# A nanobody against a Giardia cystatin domain protein

The starting design is a nanobody (VHH) seated on the loops and strands of a cystatin domain-containing protein from Giardia intestinalis.

Target sequence: MLVGGWTELAPADINGKVREAAAAKIAEEVSGATIAEVIKASSQVVRGVNTMLLTRLSTGAHYIVVVWFDLKNYVVTTLKEYTGSLASFTWPIRE

Starting design: QVKLEESGGGSVQTGGSLRLTCAASGRTSRIKIVGWFRQAPGKEREFVSGIQWSDGYTGYADSVKGRFTISRDNAKNTVDLQMNSLKPEDTAIYYCAAIARGVRPRPDNFFGYWGQGTQVTVSS

Folding the sequences together gives this model.
Amino acid sequence: MLVGGWTELAPADINGKVREAAAAKIAEEVSGATIAEVIKASSQVVRGVNTMLLTRLSTGAHYIVVVWFDLKNYVVTTLKEYTGSLASFTWPIRE
Amino acid sequence: QVKLEESGGGSVQTGGSLRLTCAASGRTSRIKIVGWFRQAPGKEREFVSGIQWSDGYTGYADSVKGRFTISRDNAKNTVDLQMNSLKPEDTAIYYCAAIARGVRPRPDNFFGYWGQGTQVTVSS
Repeated sequence: MLVGGWTELAPADINGKVREAAAAKIAEEVSGATIAEVIKASSQVVRGVNTMLLTRLSTGAHYIVVVWFDLKNYVVTTLKEYTGSLASFTWPIRE
Repeated sequence: QVKLEESGGGSVQTGGSLRLTCAASGRTSRIKIVGWFRQAPGKEREFVSGIQWSDGYTGYADSVKGRFTISRDNAKNTVDLQMNSLKPEDTAIYYCAAIARGVRPRPDNFFGYWGQGTQVTVSS
């Protein structure tokens, strides 16, 4: 269940520039890793658009990525490893 | 359903000004963000400016910042784009677009509703 005005997205509906920004930040921060799969995605319209992704990397690790389109740029505002079970995954509540 | 209609396009000389208006109708209470895009012949459509419906937070592409001003009138359900100091490179079809609650975003864009476009031509 989504909270805070978040709406779930099918991975096929993810904005291409969001994907590019997430991939670039991951490659920069995670030793040149790539995104192997976007497992879940959601978006929120708050002063632009936030997109939250649960990704699996080429290394096998899972990361939560938030990309903010601030009505100009696509900015990664969160890059956090997720080490929990995918079966019990729930979207983190924004603080 | 949200319907968007652009007006105010036309021809001006370099250095001139135009004001575009986007009139929204239908289920306008669902509108969250309105933006302007443009497409010149042979080029990809590009974001120009956007405005948050609720509080007026705005954004601008670098190429227009300082020259264009976006504004909204929630009572009239309109969004205007004041375009000053126009250049030949601003020549394009300008589209109004909206992000609204309950519409799935398209893979290439967050905006689910689009107007028909209005031509802006800036002559040297």

All structures and binding outcomes here come from computation, and none has been measured. Numbering runs sequentially along each chain, without an antibody scheme.

From CDR3, the binder's Phe110 sits among the target's Asn15, Val18, Val49, Phe69 and Tyr74. CDR1 rests against target Val45, while CDR2 engages target Arg47 and Gly48. The framework also takes part: its Phe47 lies against target Phe69 and Leu71, its Tyr60 shares a backbone hydrogen bond with that leucine, and its Asp62 pairs with target Lys72.

Each candidate carries substitutions in the incumbent, the best binder so far, and is judged against it.

## Asparagine in place of Asp55, glycine in place of Phe110

What follows from removing a CDR2 charge and a CDR3 ring?

Predicted binding is weaker. Asp55 forms a salt bridge with target Arg47, and Phe110 fills a largely hydrophobic pocket. The candidate cannot be placed reliably on the target, and either loss could be responsible.

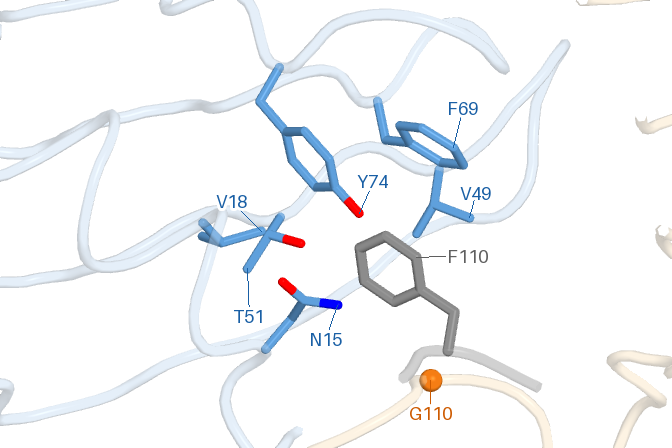
Glycine (orange) in place of Phe110 (gray), laid onto the earlier pose, with target Val18, Val49, Phe69 and Tyr74 (blue). Here and below, any dashes link polar atoms that lie close in one sampled model; some don't hold up in repeat predictions, and the text doesn't count them.

## Serine in place of Ile33, glutamine in place of Asn109

How do a small polar residue in CDR1 and a longer amide in CDR3 fare?

The pair is predicted to be damaging. Ile33 touches target Val45, Gly48 and Leu71, whereas Asn109 only grazes target Asn15. Lost hydrophobic contact is a plausible cause, but no dependable pose emerges and neither substitution is tested alone.

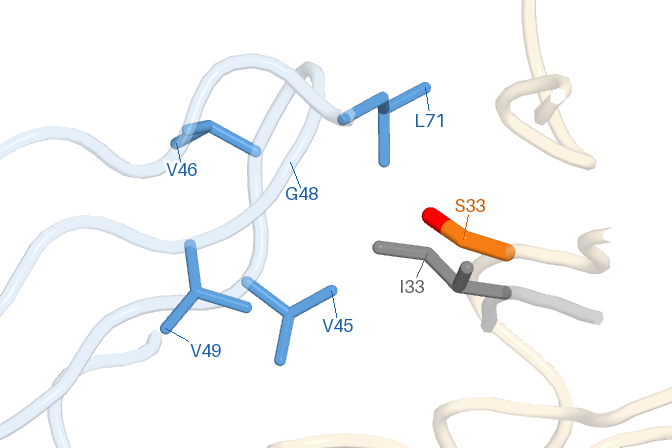
Serine in place of Ile33, near target Val45, Gly48 and Leu71.

## Serine in place of Lys32, valine in place of Ile33

What if two CDR1 neighbours both shrink?

Predicted affinity is lower. Both original side chains lean on target Val45, and shorter ones may cover this patch less well. The candidate's position is uncertain, so the cause cannot be assigned to either.

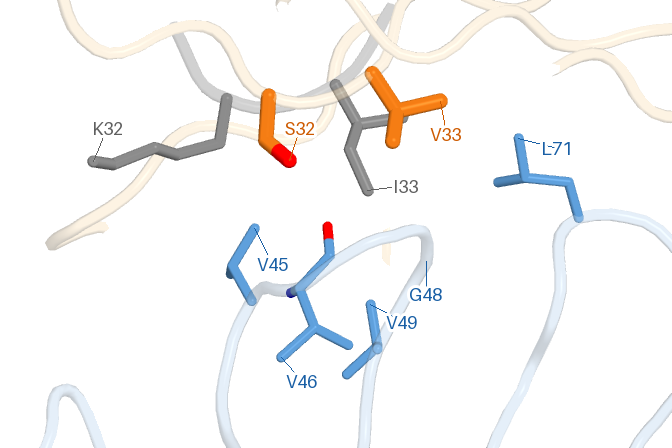
Serine in place of Lys32 and valine in place of Ile33, near target Val45 and Leu71.

## Histidine in place of Tyr57

How does a different ring serve at this CDR2 position?

Predicted binding is reduced. Tyr57 lies against target Arg47 and Leu71 and hydrogen-bonds to the backbone of target Asp70. Histidine yields no trustworthy pose; its smaller, more polar ring probably offers a poorer packing surface.

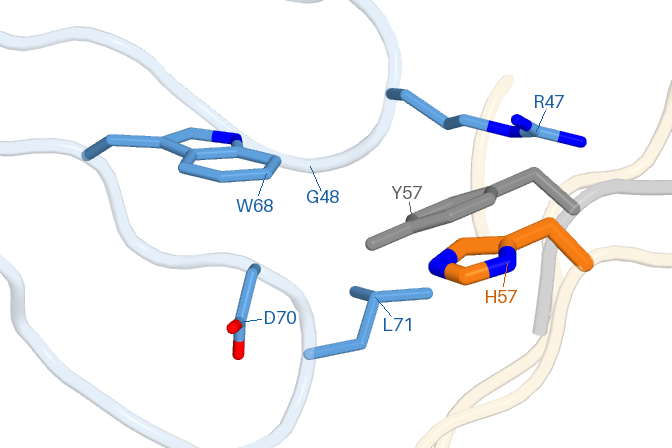
Histidine in place of Tyr57, beside target Arg47, Asp70 and Leu71.

## Arginine in place of Tyr57, tryptophan in place of Ile99, methionine in place of Phe110

What happens when two rings become flexible chains and another appears in CDR3?

The combination lowers predicted affinity. Arginine would bring like charge toward target Arg47, methionine lacks the flat face of Phe110, and tryptophan adds bulk where Ile99 skims target Val45 and Val49. Without a reliable pose, these remain possible explanations.

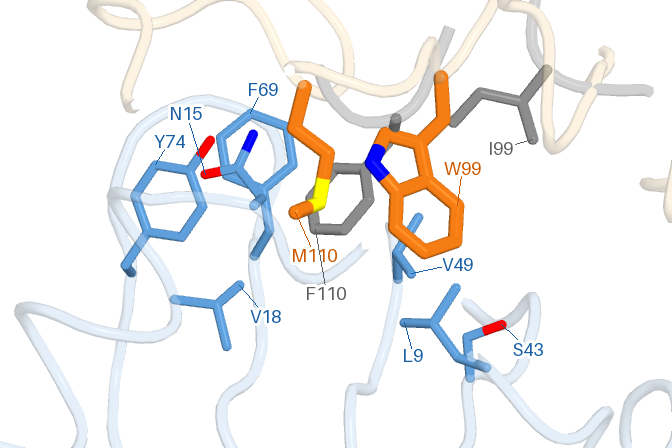
Methionine in place of Phe110 and tryptophan in place of Ile99, with target Val18, Val49 and Phe69.

## Tyrosine in place of Gly50, glutamine in place of Tyr57, asparagine in place of Phe110

And if those two rings become amides while a CDR2 glycine grows?

Predicted binding is weaker. Gly50 lies just within reach of target Leu71, where tyrosine might crowd, and amides seem poor replacements for rings that cover hydrophobic surface. The modelled complex is too uncertain to separate these effects.

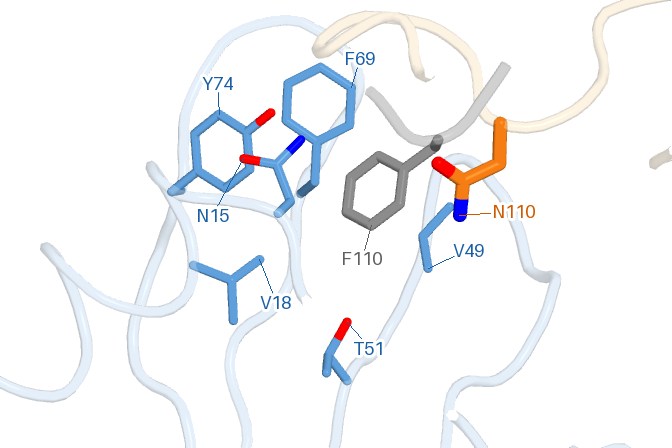
Asparagine in place of Phe110, among target Val18, Val49, Phe69 and Tyr74.

## Leucine in place of Ile33, serine in place of both Arg106 and Asp108

What comes of reshaping a CDR1 side chain and removing two CDR3 charges?

The set is predicted to be tolerated, with no clear gain, so the incumbent stays. Leucine keeps the contacts with target Val45, Gly48 and Leu71. The serines, like their predecessors, merely brush target Asp13 and Asn15, suggesting that those charges contribute little here.

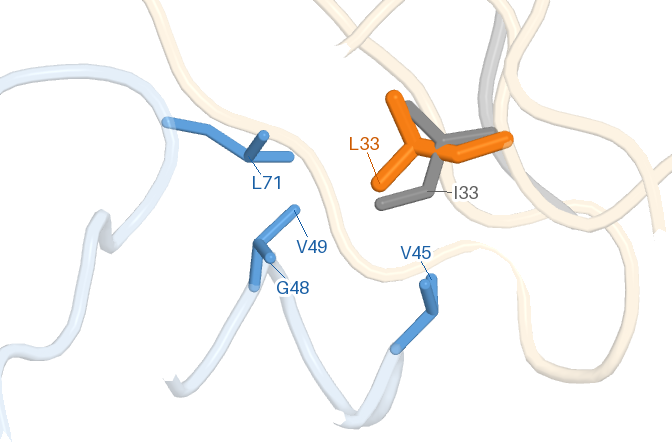
Leucine in place of Ile33, with target Val45, Gly48 and Leu71.

## Glycine in place of Pro105

Does it matter if this CDR3 proline gives way to flexible glycine?

Predicted binding is essentially unchanged. Proline rests on target Leu9, while glycine makes no lasting contact, so that interaction appears dispensable. The substitution is not kept.

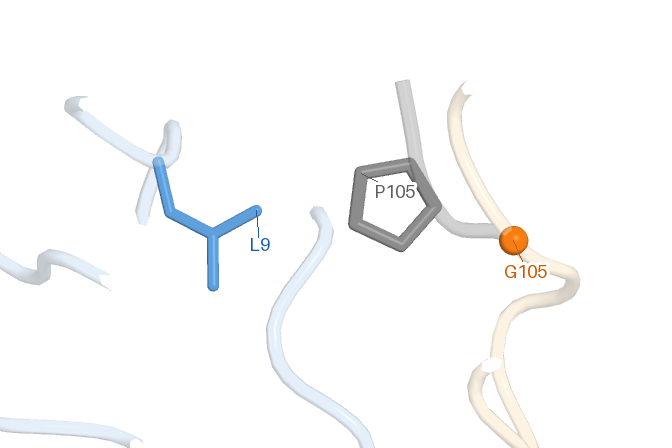
Glycine in place of Pro105, near target Leu9.

## Threonine in place of Pro105

What does a branched, polar side chain do at the same position?

Predicted affinity stays about level. Threonine gives up target Leu9 and only grazes target Asp13, again suggesting a permissive position. The incumbent retains proline.

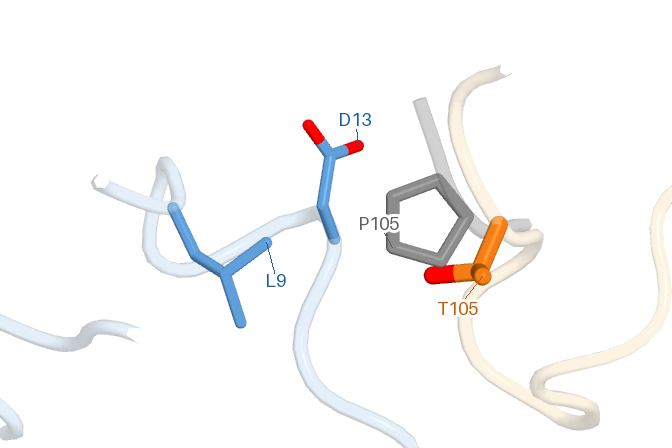
Threonine in place of Pro105, near target Leu9 and Asp13.

## Tyrosine in place of Gly59

How does CDR2 respond to a ring where it has no side chain?

Tyrosine is predicted to be tolerated, without displacing the incumbent. Glycine scarcely reaches target Leu71; tyrosine meets target Arg47 and Leu71 and hydrogen-bonds to the backbone of target Gly48. Binder Phe111 also gains contact with that leucine.

However, binder Tyr57 loses its hold on target Asp70 and Leu71, and binder Asp62 loses its salt bridge to target Lys72. The gains and losses appear to cancel.

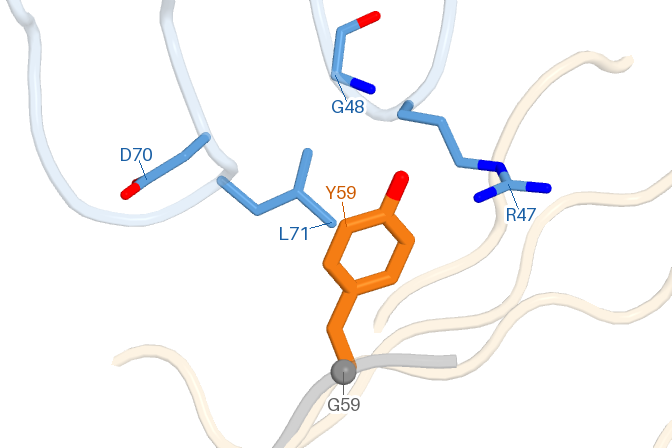
Tyrosine in place of Gly59, with the old binder laid onto the new pose beside target Arg47, Gly48, Asp70 and Leu71.

## Leucine in place of Tyr57

What is the effect of an aliphatic side chain here in CDR2?

It is predicted to be damaging. Tyrosine spans target Arg47, Asp70 and Leu71, while the leucine candidate finds no convincing pose. Together with histidine's result, this suggests that neither hydrophobicity nor a small ring can replace a broad aromatic side chain.

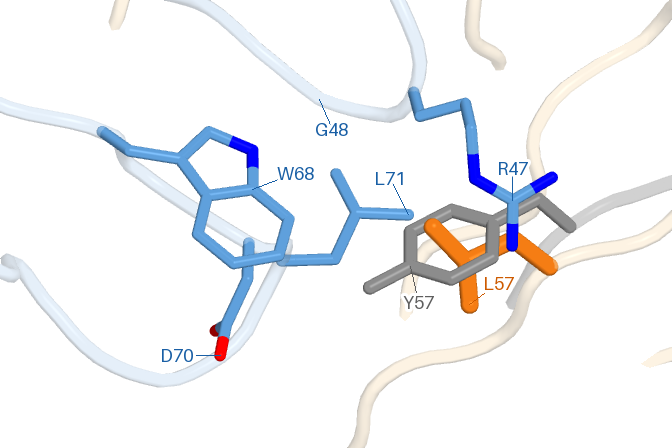
Leucine in place of Tyr57, beside target Arg47, Asp70 and Leu71.

## Serine in place of Asn109

How does a smaller polar residue fare at this CDR3 position?

Predicted binding is improved, and the candidate becomes the incumbent. Serine, like asparagine, hardly meets target Asn15. Elsewhere, binder Gln52 shifts a hydrogen bond from the backbone of target Arg47 to that of Val46. These contacts do not clearly explain the gain.

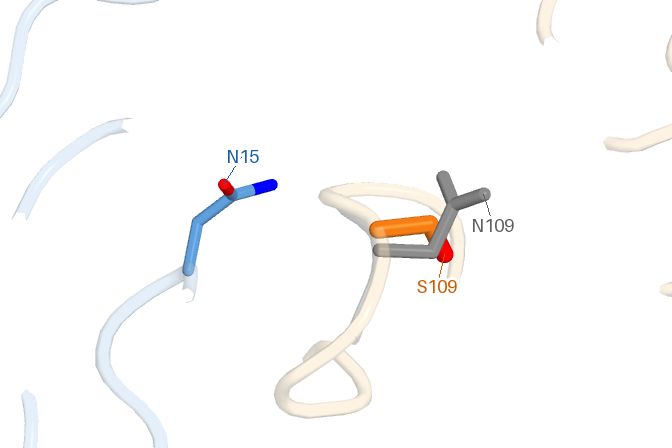
Serine in place of Asn109, near target Asn15.

## Methionine in place of Gln52

What happens when a CDR2 amide becomes a nonpolar chain of similar length?

Predicted affinity is higher, and methionine is carried forward. Glutamine hydrogen-bonds to the backbone of target Val46 and Gly48; methionine instead nestles against Val46. Nonpolar contact may suit this valine-rich stretch better, since an amide must give up bonds to water to form its interface bonds.

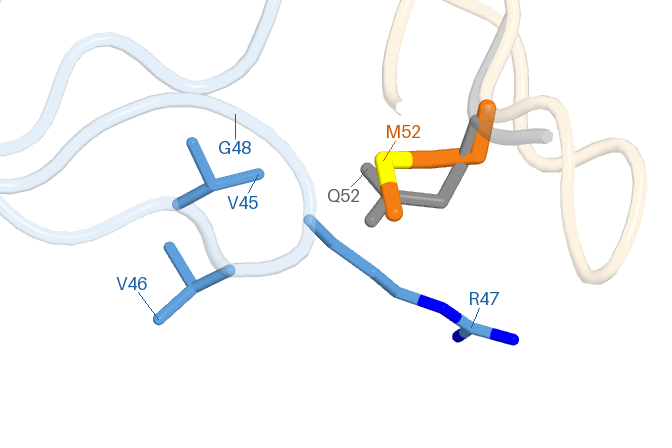
Methionine in place of Gln52, along target Val45, Val46, Arg47 and Gly48.

## Leucine in place of Ile33, phenylalanine in place of Pro107

What does the CDR1 leucine do when paired with a new CDR3 ring?

The pair is predicted to be advantageous, and both join the incumbent. Leucine preserves isoleucine's contacts, while phenylalanine loses proline's contact with target Asp13 and finds no steady partner.

Elsewhere, binder Met52, Pro105 and Asp108 gain contact with target Val45, Asp13 and Asn15, respectively, although binder Tyr57 loses its hydrogen bond to target Asp70. The benefit may come from the loops resettling, and neither substitution can claim it alone.

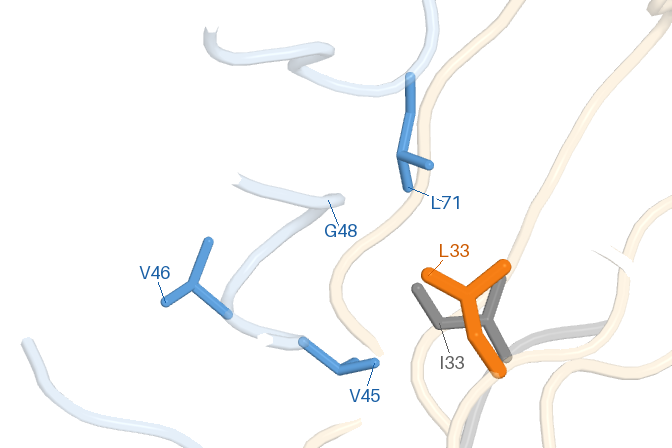
Leucine in place of Ile33, with target Val45, Val46, Gly48 and Leu71.

## Tyrosine in place of Phe110

What difference does a hydroxyl on this CDR3 ring make?

Predicted binding is far weaker, so phenylalanine stays. Tyrosine keeps target Val49 and Phe69, touches Asn15 and hydrogen-bonds to Thr51, but loses target Val18 and Tyr74. The backbone of binder Asp108 also gains a bond to target Asn15. The new bonds probably cannot repay the cost of disturbed packing and a polar group in a hydrophobic pocket.

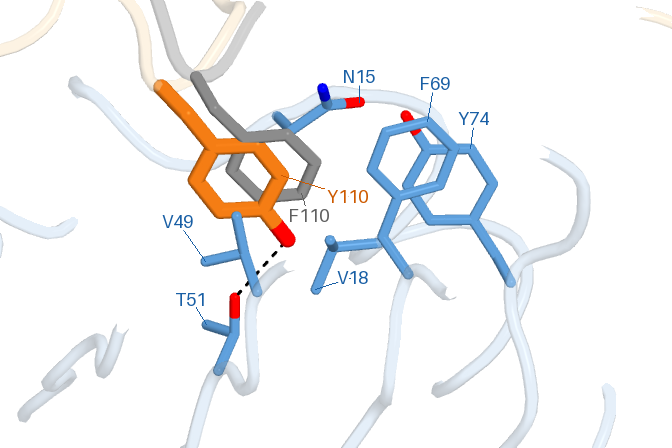
Tyrosine in place of Phe110, among target Val18, Val49, Thr51, Phe69 and Tyr74.

## Serine in place of Arg30, alanine in place of Lys32, arginine in place of Trp53

What if CDR1 sheds two positive charges while CDR2 acquires one?

Predicted binding is stronger, and all three substitutions are kept. Alanine touches target Val45 as lysine does, so a long side chain seems unnecessary there. Binder positions 30 and 53 have no persistent target contact before or after, leaving the gain unexplained.

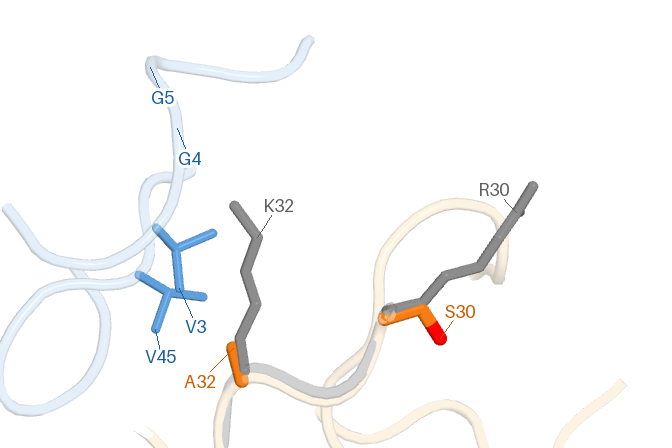
Alanine in place of Lys32 and serine in place of Arg30, with target Val3, Gly4, Gly5 and Val45.

## The resulting design and what the target wants

This last candidate is the best overall, with a confidently modelled interface and far stronger predicted binding than the start. It carries Ser30, Ala32, Leu33, Met52, Arg53, Phe107 and Ser109.

Final design: QVKLEESGGGSVQTGGSLRLTCAASGRTSSIALVGWFRQAPGKEREFVSGIMRSDGYTGYADSVKGRFTISRDNAKNTVDLQMNSLKPEDTAIYYCAAIARGVRPRFDSFFGYWGQGTQVTVSS

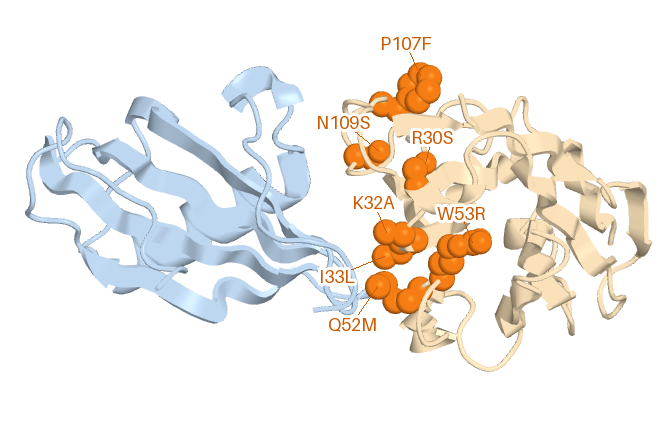
The final complex, with the target pale blue, the binder pale orange and side chains that differ from the start as orange spheres.

The predictions favor phenylalanine at binder position 110, in the pocket lined by target Val18, Val49, Phe69 and Tyr74, and tyrosine at 57, against target Arg47 and Leu71. That tyrosine's packing seems to matter more than its hydrogen bond. Along target Val45 to Gly48, they favor nonpolar side chains: methionine at 52 and, within combinations, leucine at 33 and alanine at 32. Serine is preferred at 109, while 105 is permissive.

Around this core, the framework contacts persist, and binder Asp55, Asp62 and Arg104 form salt bridges with target Arg47, Lys72 and Asp13, respectively, though none is tested alone. The predictions argue against histidine or leucine at 57, more tentatively against shrinking 33, and most strongly against adding a hydroxyl to the ring at 110.